Designing a nanobody against bacterial holo-[acyl-carrier-protein] synthase

Target, holo-[acyl-carrier-protein] synthase: MIVGIGTDIVNIERIENLITKFGYKFLNRVFTHNEIIESQKFSSPKRSSYYLAKRFAAKEAYAKATGLGIRNKITFNQIEILNDSYGRPFIILHNNTKEQLTNAMPSNHVPRIHLSLSDEYPLAIAYVIIEAI

Starting nanobody (binder), numbered sequentially along the chain: EVQLVESGGGLVQAGGSLRLSCAASGFIFSILKDYWYRQAPGKEREWVAAIYSGGRTNYADSVKGRFTISRDNSKNTVYLQMNSLKPEDTAVYYCNVIAEVRRGNYEDYWGQGTQVTVSS

Computed backbone of the complex, before any changes:
């Protein structure tokens, strides 16, 4: 059953500005080490910013989909978005963030998270569906 | 449950070589990405190398030309061949595996670490 839906739209220039102003302070607070390393493989800073902006939008969309963001802190660097061999994005939850979602599921259900990402400069969009299965 | 076992660490003289292994046990649909990280005493954890499901590799500047990451999919094992070792390479080395453990289910696993010590 679907237990949550979230979407978020992020201005890519805002992400660029945060990186310029705060550098690794911002990056380490919001992204996993693997996400940062993956963003650095692009030859263009513009493509790196698109990559990170989509991840930021995904984490915001996830927080909205859970309904936990107002009452419980969602720790963004515990949400990891990577791509499979076909380029499809997926989410891995770590530590307390994984426990928070598991504990929010109906009895005898486990979460399955669906994610879609898109961008059209200057915007990145993410769509998250949380399914209890 | 999937578990990672690192091995191949030890004491070696500068200029020597070691081969680290990281074997994944348990049921895995496919391994998507493998990373090696290292942490020296009193320092932040540092990325070393990556290998992706298509075989493409990437290395930190400090190890390019000396280290080679590879994977044997039949054994679900990633390797780090470390040549021309320097005392600066002394650290605990950790493997990190991103796997699809069953269709549509993704997990991020860390090994317990293996010590590498390079003496002068």
């Amino acid at each position: 059953m679907i237990v949550g839906i979230g979407t978020d739209i992020v201005n890519i220039e805002r992400i660029e500005n945060l990186i310029t102003k705060f550098g690794y302070k911002f990056l380490n607070r919001v992204f996993t080490h693997n996400e940062i390393i993956e963003s650095q493989k692009f030859s263009s800073p513009k493509r790196s910013s698109y990559y990170l902006a989509k991840r930021f939008a995904a984490k915001e969309a996830y927080a909205k989909a859970t309904g936990l963001g107002i009452r419980n802190k969602i720790t963004f660097n515990q949400i990891e978005i990577l791509n499979d061999s076909y380029g499809r994005p997926f989410i891995i939850l770590h530590n307390n963030t994984k426990e928070q979602l598991t504990n929010a599921m109906p009895s005898n259900h486990v979460p399955r998270i669906h994610l879609s990402l898109s961008d059209e400069y200057p915007l990145a969009i993410a769509y998250v569906i949380i399914e209890a299965i | 449950e999937v578990q990672l076992v690192e091995s191949g660490g030890g004491l070696v003289q500068a200029g020597g070589s070691l081969r680290l292994s990281c074997a994944a046990s348990g049921f895995i649909f496919s391994i998507l990405k493998d990373y090696w990280y290292r942490q020296a005493p009193g320092k932040e954890r540092e990325w070393v190398a990556a290998i992706y499901s298509g075989g493409r590799t990437n290395y930190a500047d400090s190890v390019k030309g000396r280290f080679t990451i590879s994977r044997d999919n039949s054994k679900n094992t990633v390797y780090l061949q470390m040549n021309s070792l320097k005392p600066e390479d002394t650290a605990v080395y950790y493997c990190n595996v991103i796997a699809e453990v069953r269709r549509g289910n993704y997990e991020d696993y860390w090994g317990q670490g293996t010590q590498v010590t390079v003496s002068s």

All structures and binding effects described here are predicted by computation, and none has been measured.

1. The first design makes the binder edits I98->F and R102->Y, both in CDR3. It comes out far behind the reference, here the starting nanobody, in the prediction. I98 had rested on target strand residues L82 and F90, while R102 sat near the like-charged target R112. The variant cannot be placed reliably. A rigid phenyl ring may fit less well than isoleucine, but neither edit is tested alone.

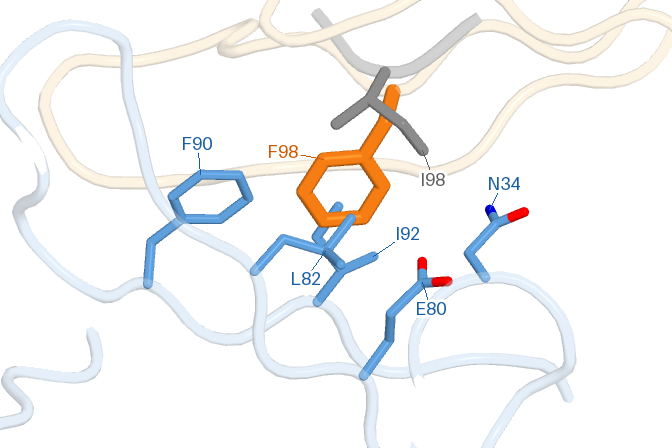
I98->F laid onto the earlier pose, with the old side chain gray, the new one orange, and target N34, E80, L82, F90 and I92 blue. Dashes in these pictures mark polar contacts in a single prediction; a bond that most other predictions lack is treated as absent in the text.

2. With S30->R and L32->P in CDR1 and N105->Y in CDR3, predicted affinity rises. Binder N105 had no lasting contact, whereas Y105 lies against target P111 and I113, plausibly burying nonpolar surface. P32 keeps the leucine's contacts with target D84 and F90, and the previously unengaged position 30 now brings a positive charge near target R88. Binder S53 also gains a hydrogen bond to target S85. This design becomes the reference, with all three edits carried forward.

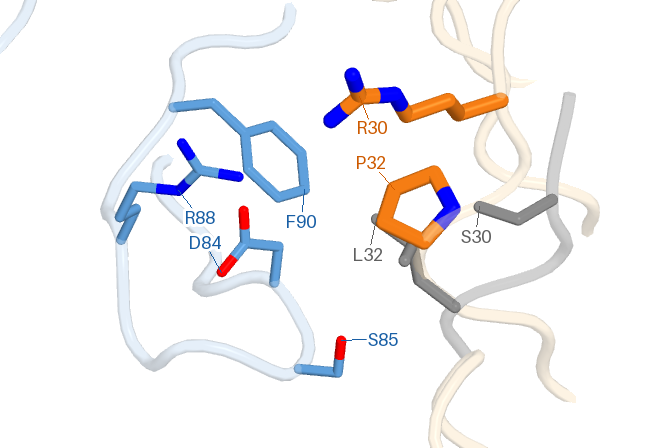
L32->P and S30->R with target D84, S85, R88 and F90.

3. K33->T in CDR1 and Y52->D in CDR2 make the modelled interaction much weaker. Binder K33 had formed a salt bridge with E38 on a target helix, and Y52 had hydrogen-bonded to the same glutamate. Now T33 only grazes target L82, D52 puts a negative charge near E38, and the pose shifts. Removing both partners of E38 together is a likely cause.

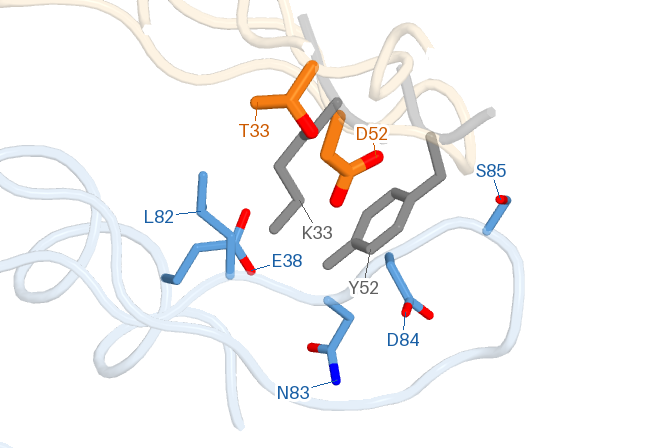
K33->T and Y52->D with target E38, L82, N83, D84 and S85.

4. The design with A50->W in CDR2 and N96->Y in CDR3 is expected to be a weaker binder. Binder N96 loses its hydrogen bond to target N34, and the tyrosine merely brushes target H94. A50 had no stable partner, and W50 hardly reaches target E38. The added bulk seems to offer little in exchange for a polar contact.

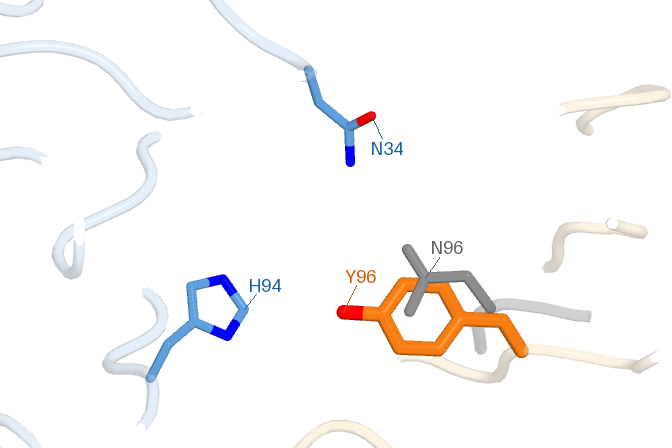
N96->Y with target N34 and H94.

5. After Y106->G and D108->E in CDR3, the design is far less likely to bind, by the model. Binder Y106 had leaned on target F90, and D108 had hydrogen-bonded to target H94. No dependable pose emerges. Glycine removes the aromatic ring and may loosen the loop, while glutamate moves the charge farther out; either could matter.

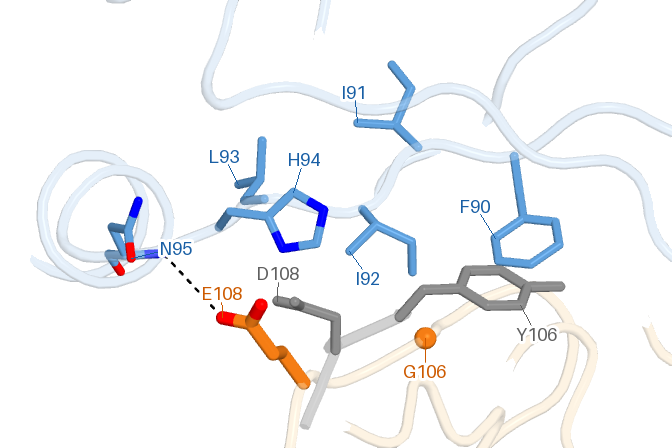
D108->E and Y106->G with target F90, I92, H94 and neighbouring residues.

6. P32->R in CDR1 is paired with Y52->F in CDR2, and predicted affinity falls sharply. The new pose is uncertain. Phenylalanine lacks the hydroxyl with which binder Y52 could bond to target E38. Arginine puts a long, charged chain where compact P32 met target D84 and F90, which may be a poor fit.

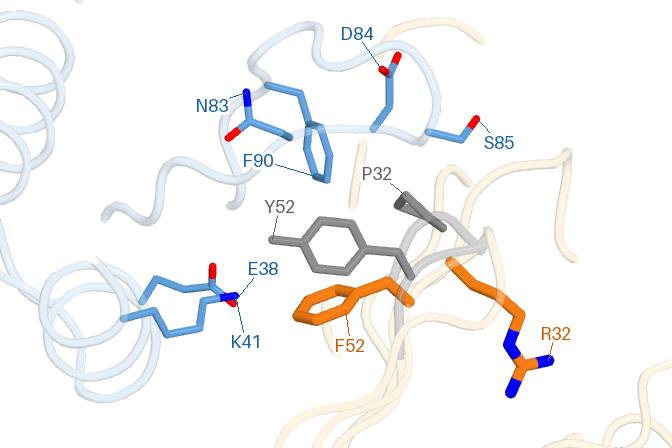
Y52->F and P32->R with target E38, K41, D84, S85 and F90.

7. The CDR3 edits Y106->F and E107->Y leave the design far behind in the prediction. It has no trustworthy pose. Binder F106 retains a ring that could meet target F90, but Y107 cannot reproduce the salt bridge from E107 to target helix residue K98. That lost charge pair is the more obvious suspect, though the missing hydroxyl at 106 may also count.

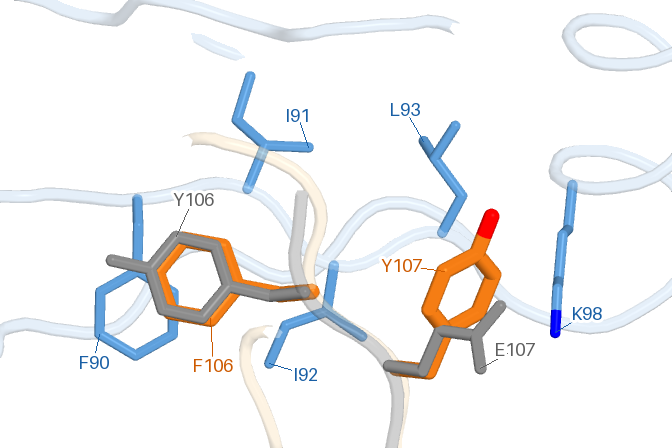
Y106->F and E107->Y laid onto the earlier pose, with target F90, I92 and K98.

8. With Y35->D in CDR1 and Y52->H in CDR2, a much weaker binder is expected. Both binder tyrosines had hydrogen-bonded to target E38, and Y35 also lay against target N34. D35 holds no lasting contact, and H52 only skims target N34, E38 and L82. The pose shifts, breaking the hydrogen bond from binder framework Y37 to target N34. A short acid is probably a poor substitute for a donor facing a glutamate.

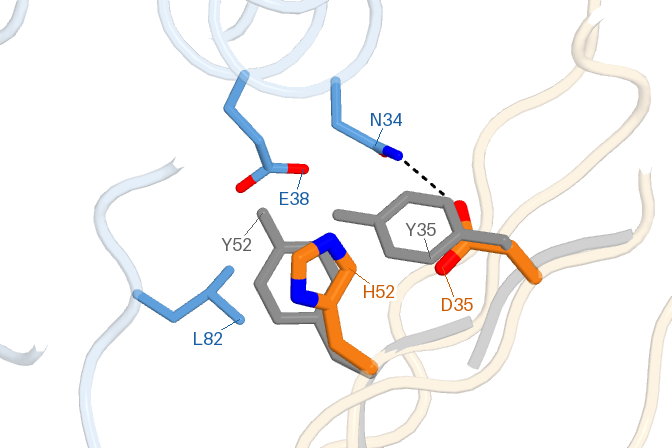
Y52->H and Y35->D with target N34, E38 and L82, the old binder laid onto the new pose.

9. N96->L and G104->D, both in CDR3, weaken the modelled interaction greatly. The binder finds no convincing placement. Leucine cannot replace the hydrogen bond from N96 to target N34, a bond also lost in design 4. Binder G104 had paired backbone to backbone with target strand residue I113, and whether aspartate disturbs this is unresolved.

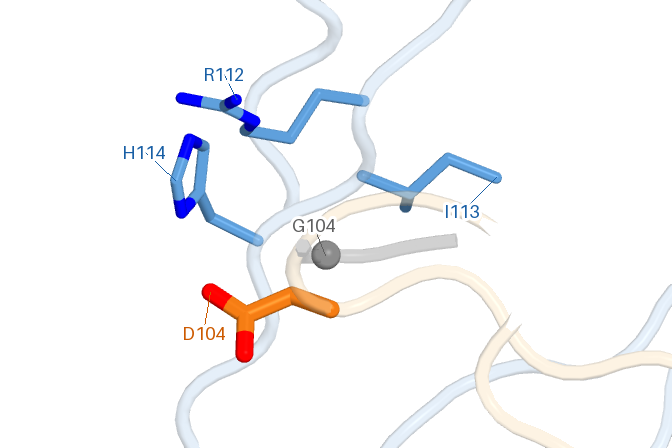
G104->D laid onto the earlier pose, with target R112, I113 and H114.

10. This design makes R103->L and D108->S in CDR3, and predicted affinity rises substantially. Binder R103 had lain against target R112, two positive charges side by side. L103 keeps that contact and the backbone hydrogen bond, presumably without the repulsion. S108 gives up the aspartate's hydrogen bond to target H94 and only lightly touches target E80, I92 and H94. Charge relief is a reasonable explanation, although the edits are not separated. Both are kept in the new reference.

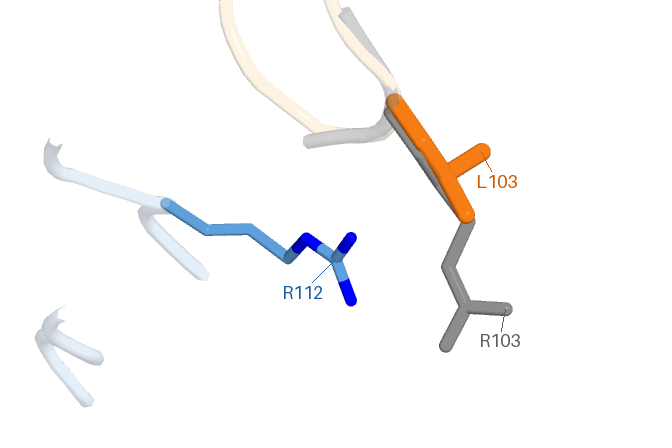
R103->L with target R112.

11. With Y52->D in CDR2 and A99->I in CDR3, the design comes out ahead in the prediction. Binder position 52 trades its hydrogen bond to target E38 for contact with target loop residue S85. Binder Y35 settles against target E38, and N58 against target K41. Position 99 has no steady partner before or after, so the contacts explain the gain only partly. Y52->D also appeared in design 3, but here binder K33 remains to pair with target E38, which may make the acid acceptable. This design becomes the reference.

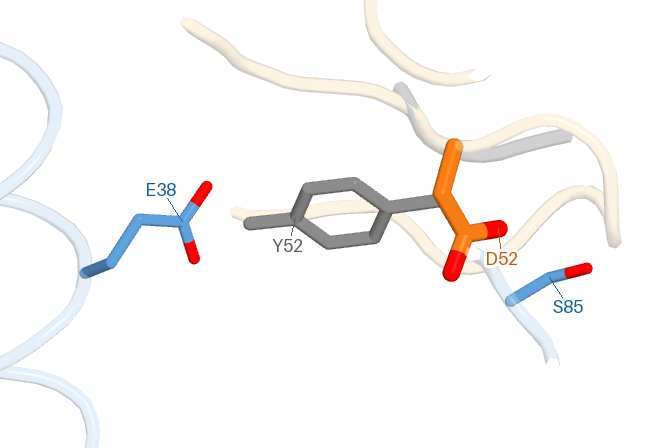
Y52->D with target E38 and S85.

12. Y35->I in CDR1, G54->H in CDR2 and R102->Y in CDR3 make binding far less likely, by the model. Binder H54 turns a faint touch on target S85 into hydrogen bonds with S85 and Y86. Y102 keeps the arginine's contact with target V110 and its bond to the P111 backbone, and also reaches target I133. However, I35 loses the tyrosine's hold on target N34 and E38, and binder R30 loses a salt bridge that the reference makes with target D84. These losses appear to outweigh the additions.

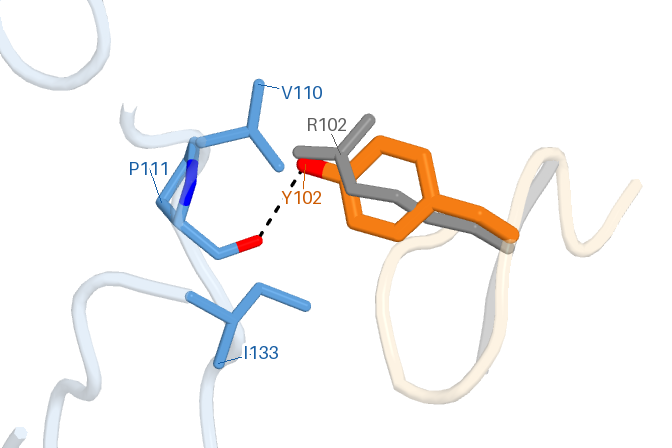
R102->Y with target V110, P111 and I133.

13. For Y35->L in CDR1 with G104->R in CDR3, predicted affinity falls steeply. No pose is well supported. Leucine, like isoleucine, cannot hydrogen-bond to target E38 as binder Y35 does. Arginine at 104, where the binder backbone had paired with target I113, may also bring positive charge back near target R112.

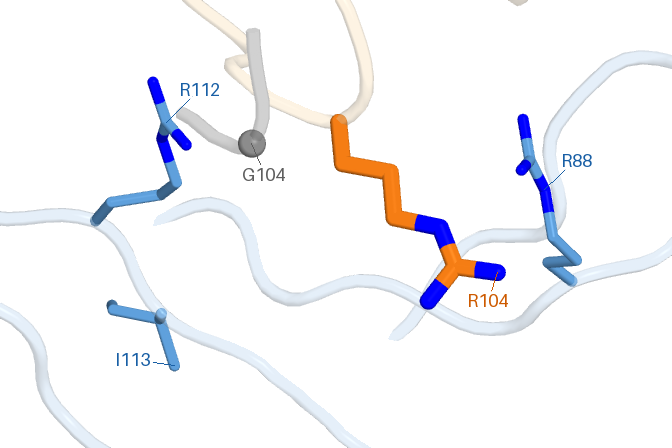
G104->R with target R88, R112 and I113.

14. The CDR2 edits S53->G and R56->F leave the modelled interaction about the same. Binder S53 had hydrogen-bonded to target S85, and R56 to its backbone. G53 scarcely meets that residue, and F56 has no regular partner. These bonds seem dispensable, perhaps because water can replace them on a loop. The reference is unchanged.

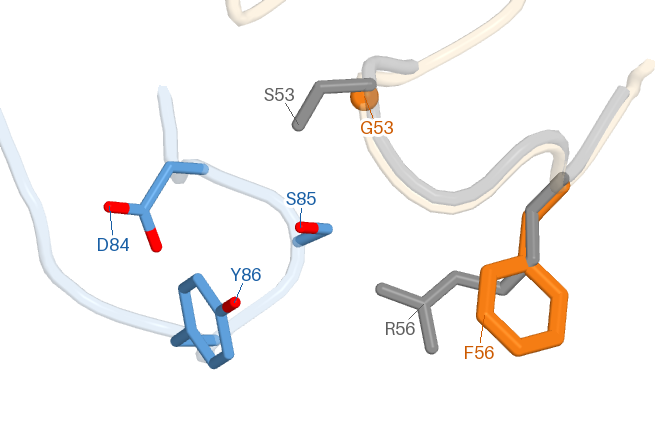
S53->G and R56->F with target D84, S85 and Y86.

15. S53->H and G54->S in CDR2, with G104->Y in CDR3, come out roughly level in the prediction. Binder H53 loses the hydrogen bond to target S85, and position 54 still just brushes it. Y104 preserves the backbone pairing with target I113 and lays its ring against target R112 and H114. Glycine therefore seems unnecessary at 104, but the reference stays.

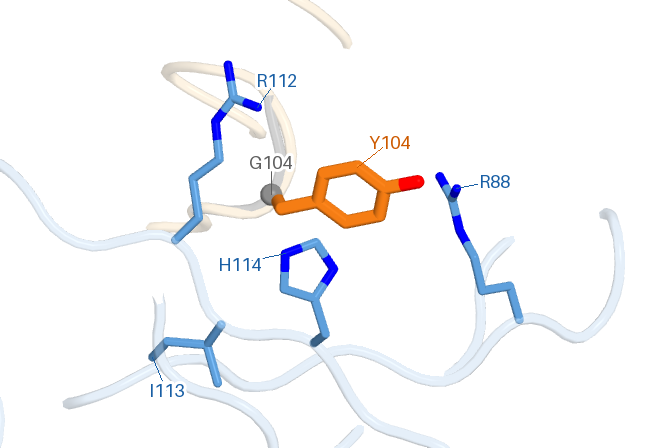
G104->Y with target R88, R112, I113 and H114.

16. The design with D52->S in CDR2 and L103->F and E107->V in CDR3 is expected to be a far weaker binder. Binder S52 loses contact with target S85, while F103 keeps the leucine's interactions with target R112. V107 still touches target K98 but cannot form a salt bridge. The pose shifts, and binder R30 and K33 lose their bridges to target D84 and E38. As in design 7, losing the acid at 107 is a plausible contributor.

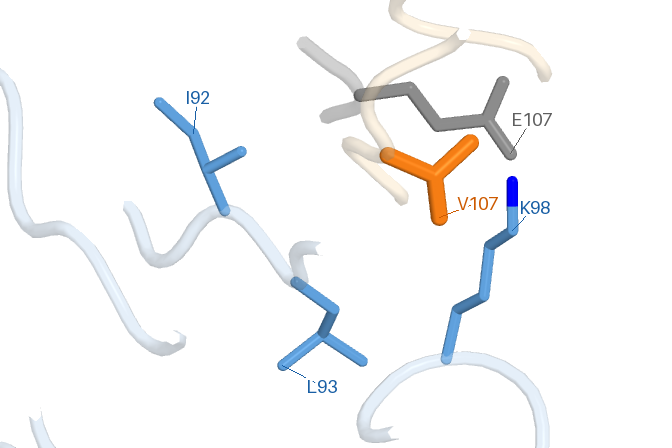
E107->V with target I92, L93 and K98.

17. With Y106->R and S108->T in CDR3, the modelled interaction gets weaker. Binder R106 still lies on target F90, and T108 meets target I92 and H94 more fully than serine did. Binder R30 and P32, however, both lose contact with target D84. Arginine may suit the nonpolar patch less well than tyrosine, though the local contacts do not show why.

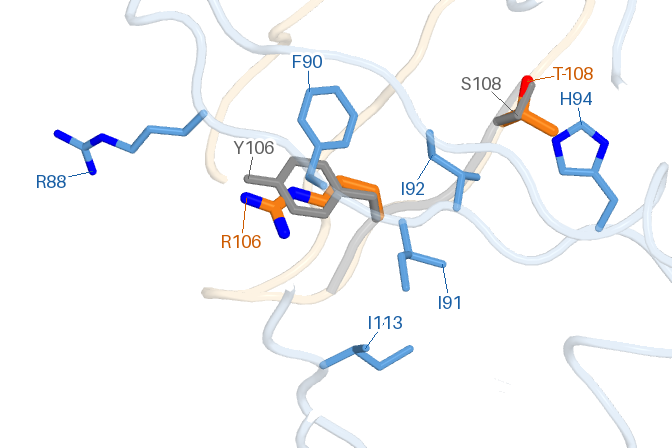
Y106->R and S108->T with target R88, F90, I92 and H94.

The best overall is design 11, which carries S30->R, L32->P, Y52->D, A99->I, R103->L, N105->Y and D108->S. Its interface is confidently modelled, and it is expected to be a much stronger binder than the start.

Final sequence: EVQLVESGGGLVQAGGSLRLSCAASGFIFRIPKDYWYRQAPGKEREWVAAIDSGGRTNYADSVKGRFTISRDNSKNTVYLQMNSLKPEDTAVYYCNVIIEVRLGYYESYWGQGTQVTVSS

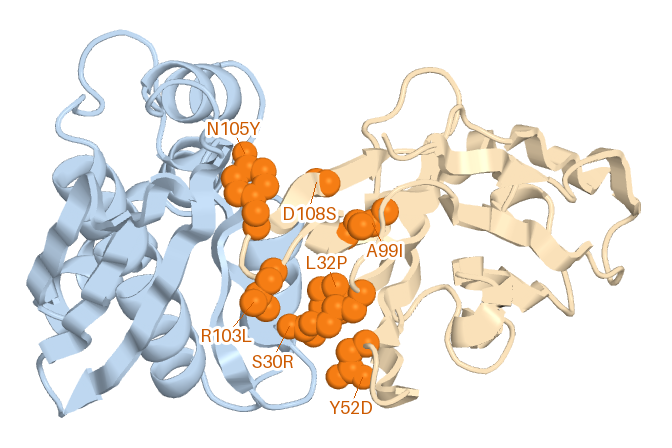
The whole final complex, with the target pale blue, the binder pale orange and side chains that differ from the start as orange spheres.

Because edits came in groups, the preferences at single positions remain inferences. On the target's helices, the predictions favor polar partners: binder Y35 and a positive K33 for target E38, binder Y37 and N96 for target N34, and an acidic binder E107 for target K98. Binder W47 adds nonpolar cover for target I37.

On the strands, they favor nonpolar and aromatic side chains, with binder P32, I98 and Y106 around target F90, and binder Y105 against target P111 and I113. The binder backbone at 103 and 104 should stay paired with target R112 and I113, with an uncharged side chain such as leucine at 103. Small serine suits binder position 108, and the hydrogen bonds from CDR2 to target S85 appear optional.

The predictions argue against placing charge at binder position 104 or positive charge at 103, stripping target E38 of its partners, and trading the polar contacts of binder Y35, N96 or E107 for hydrophobic bulk.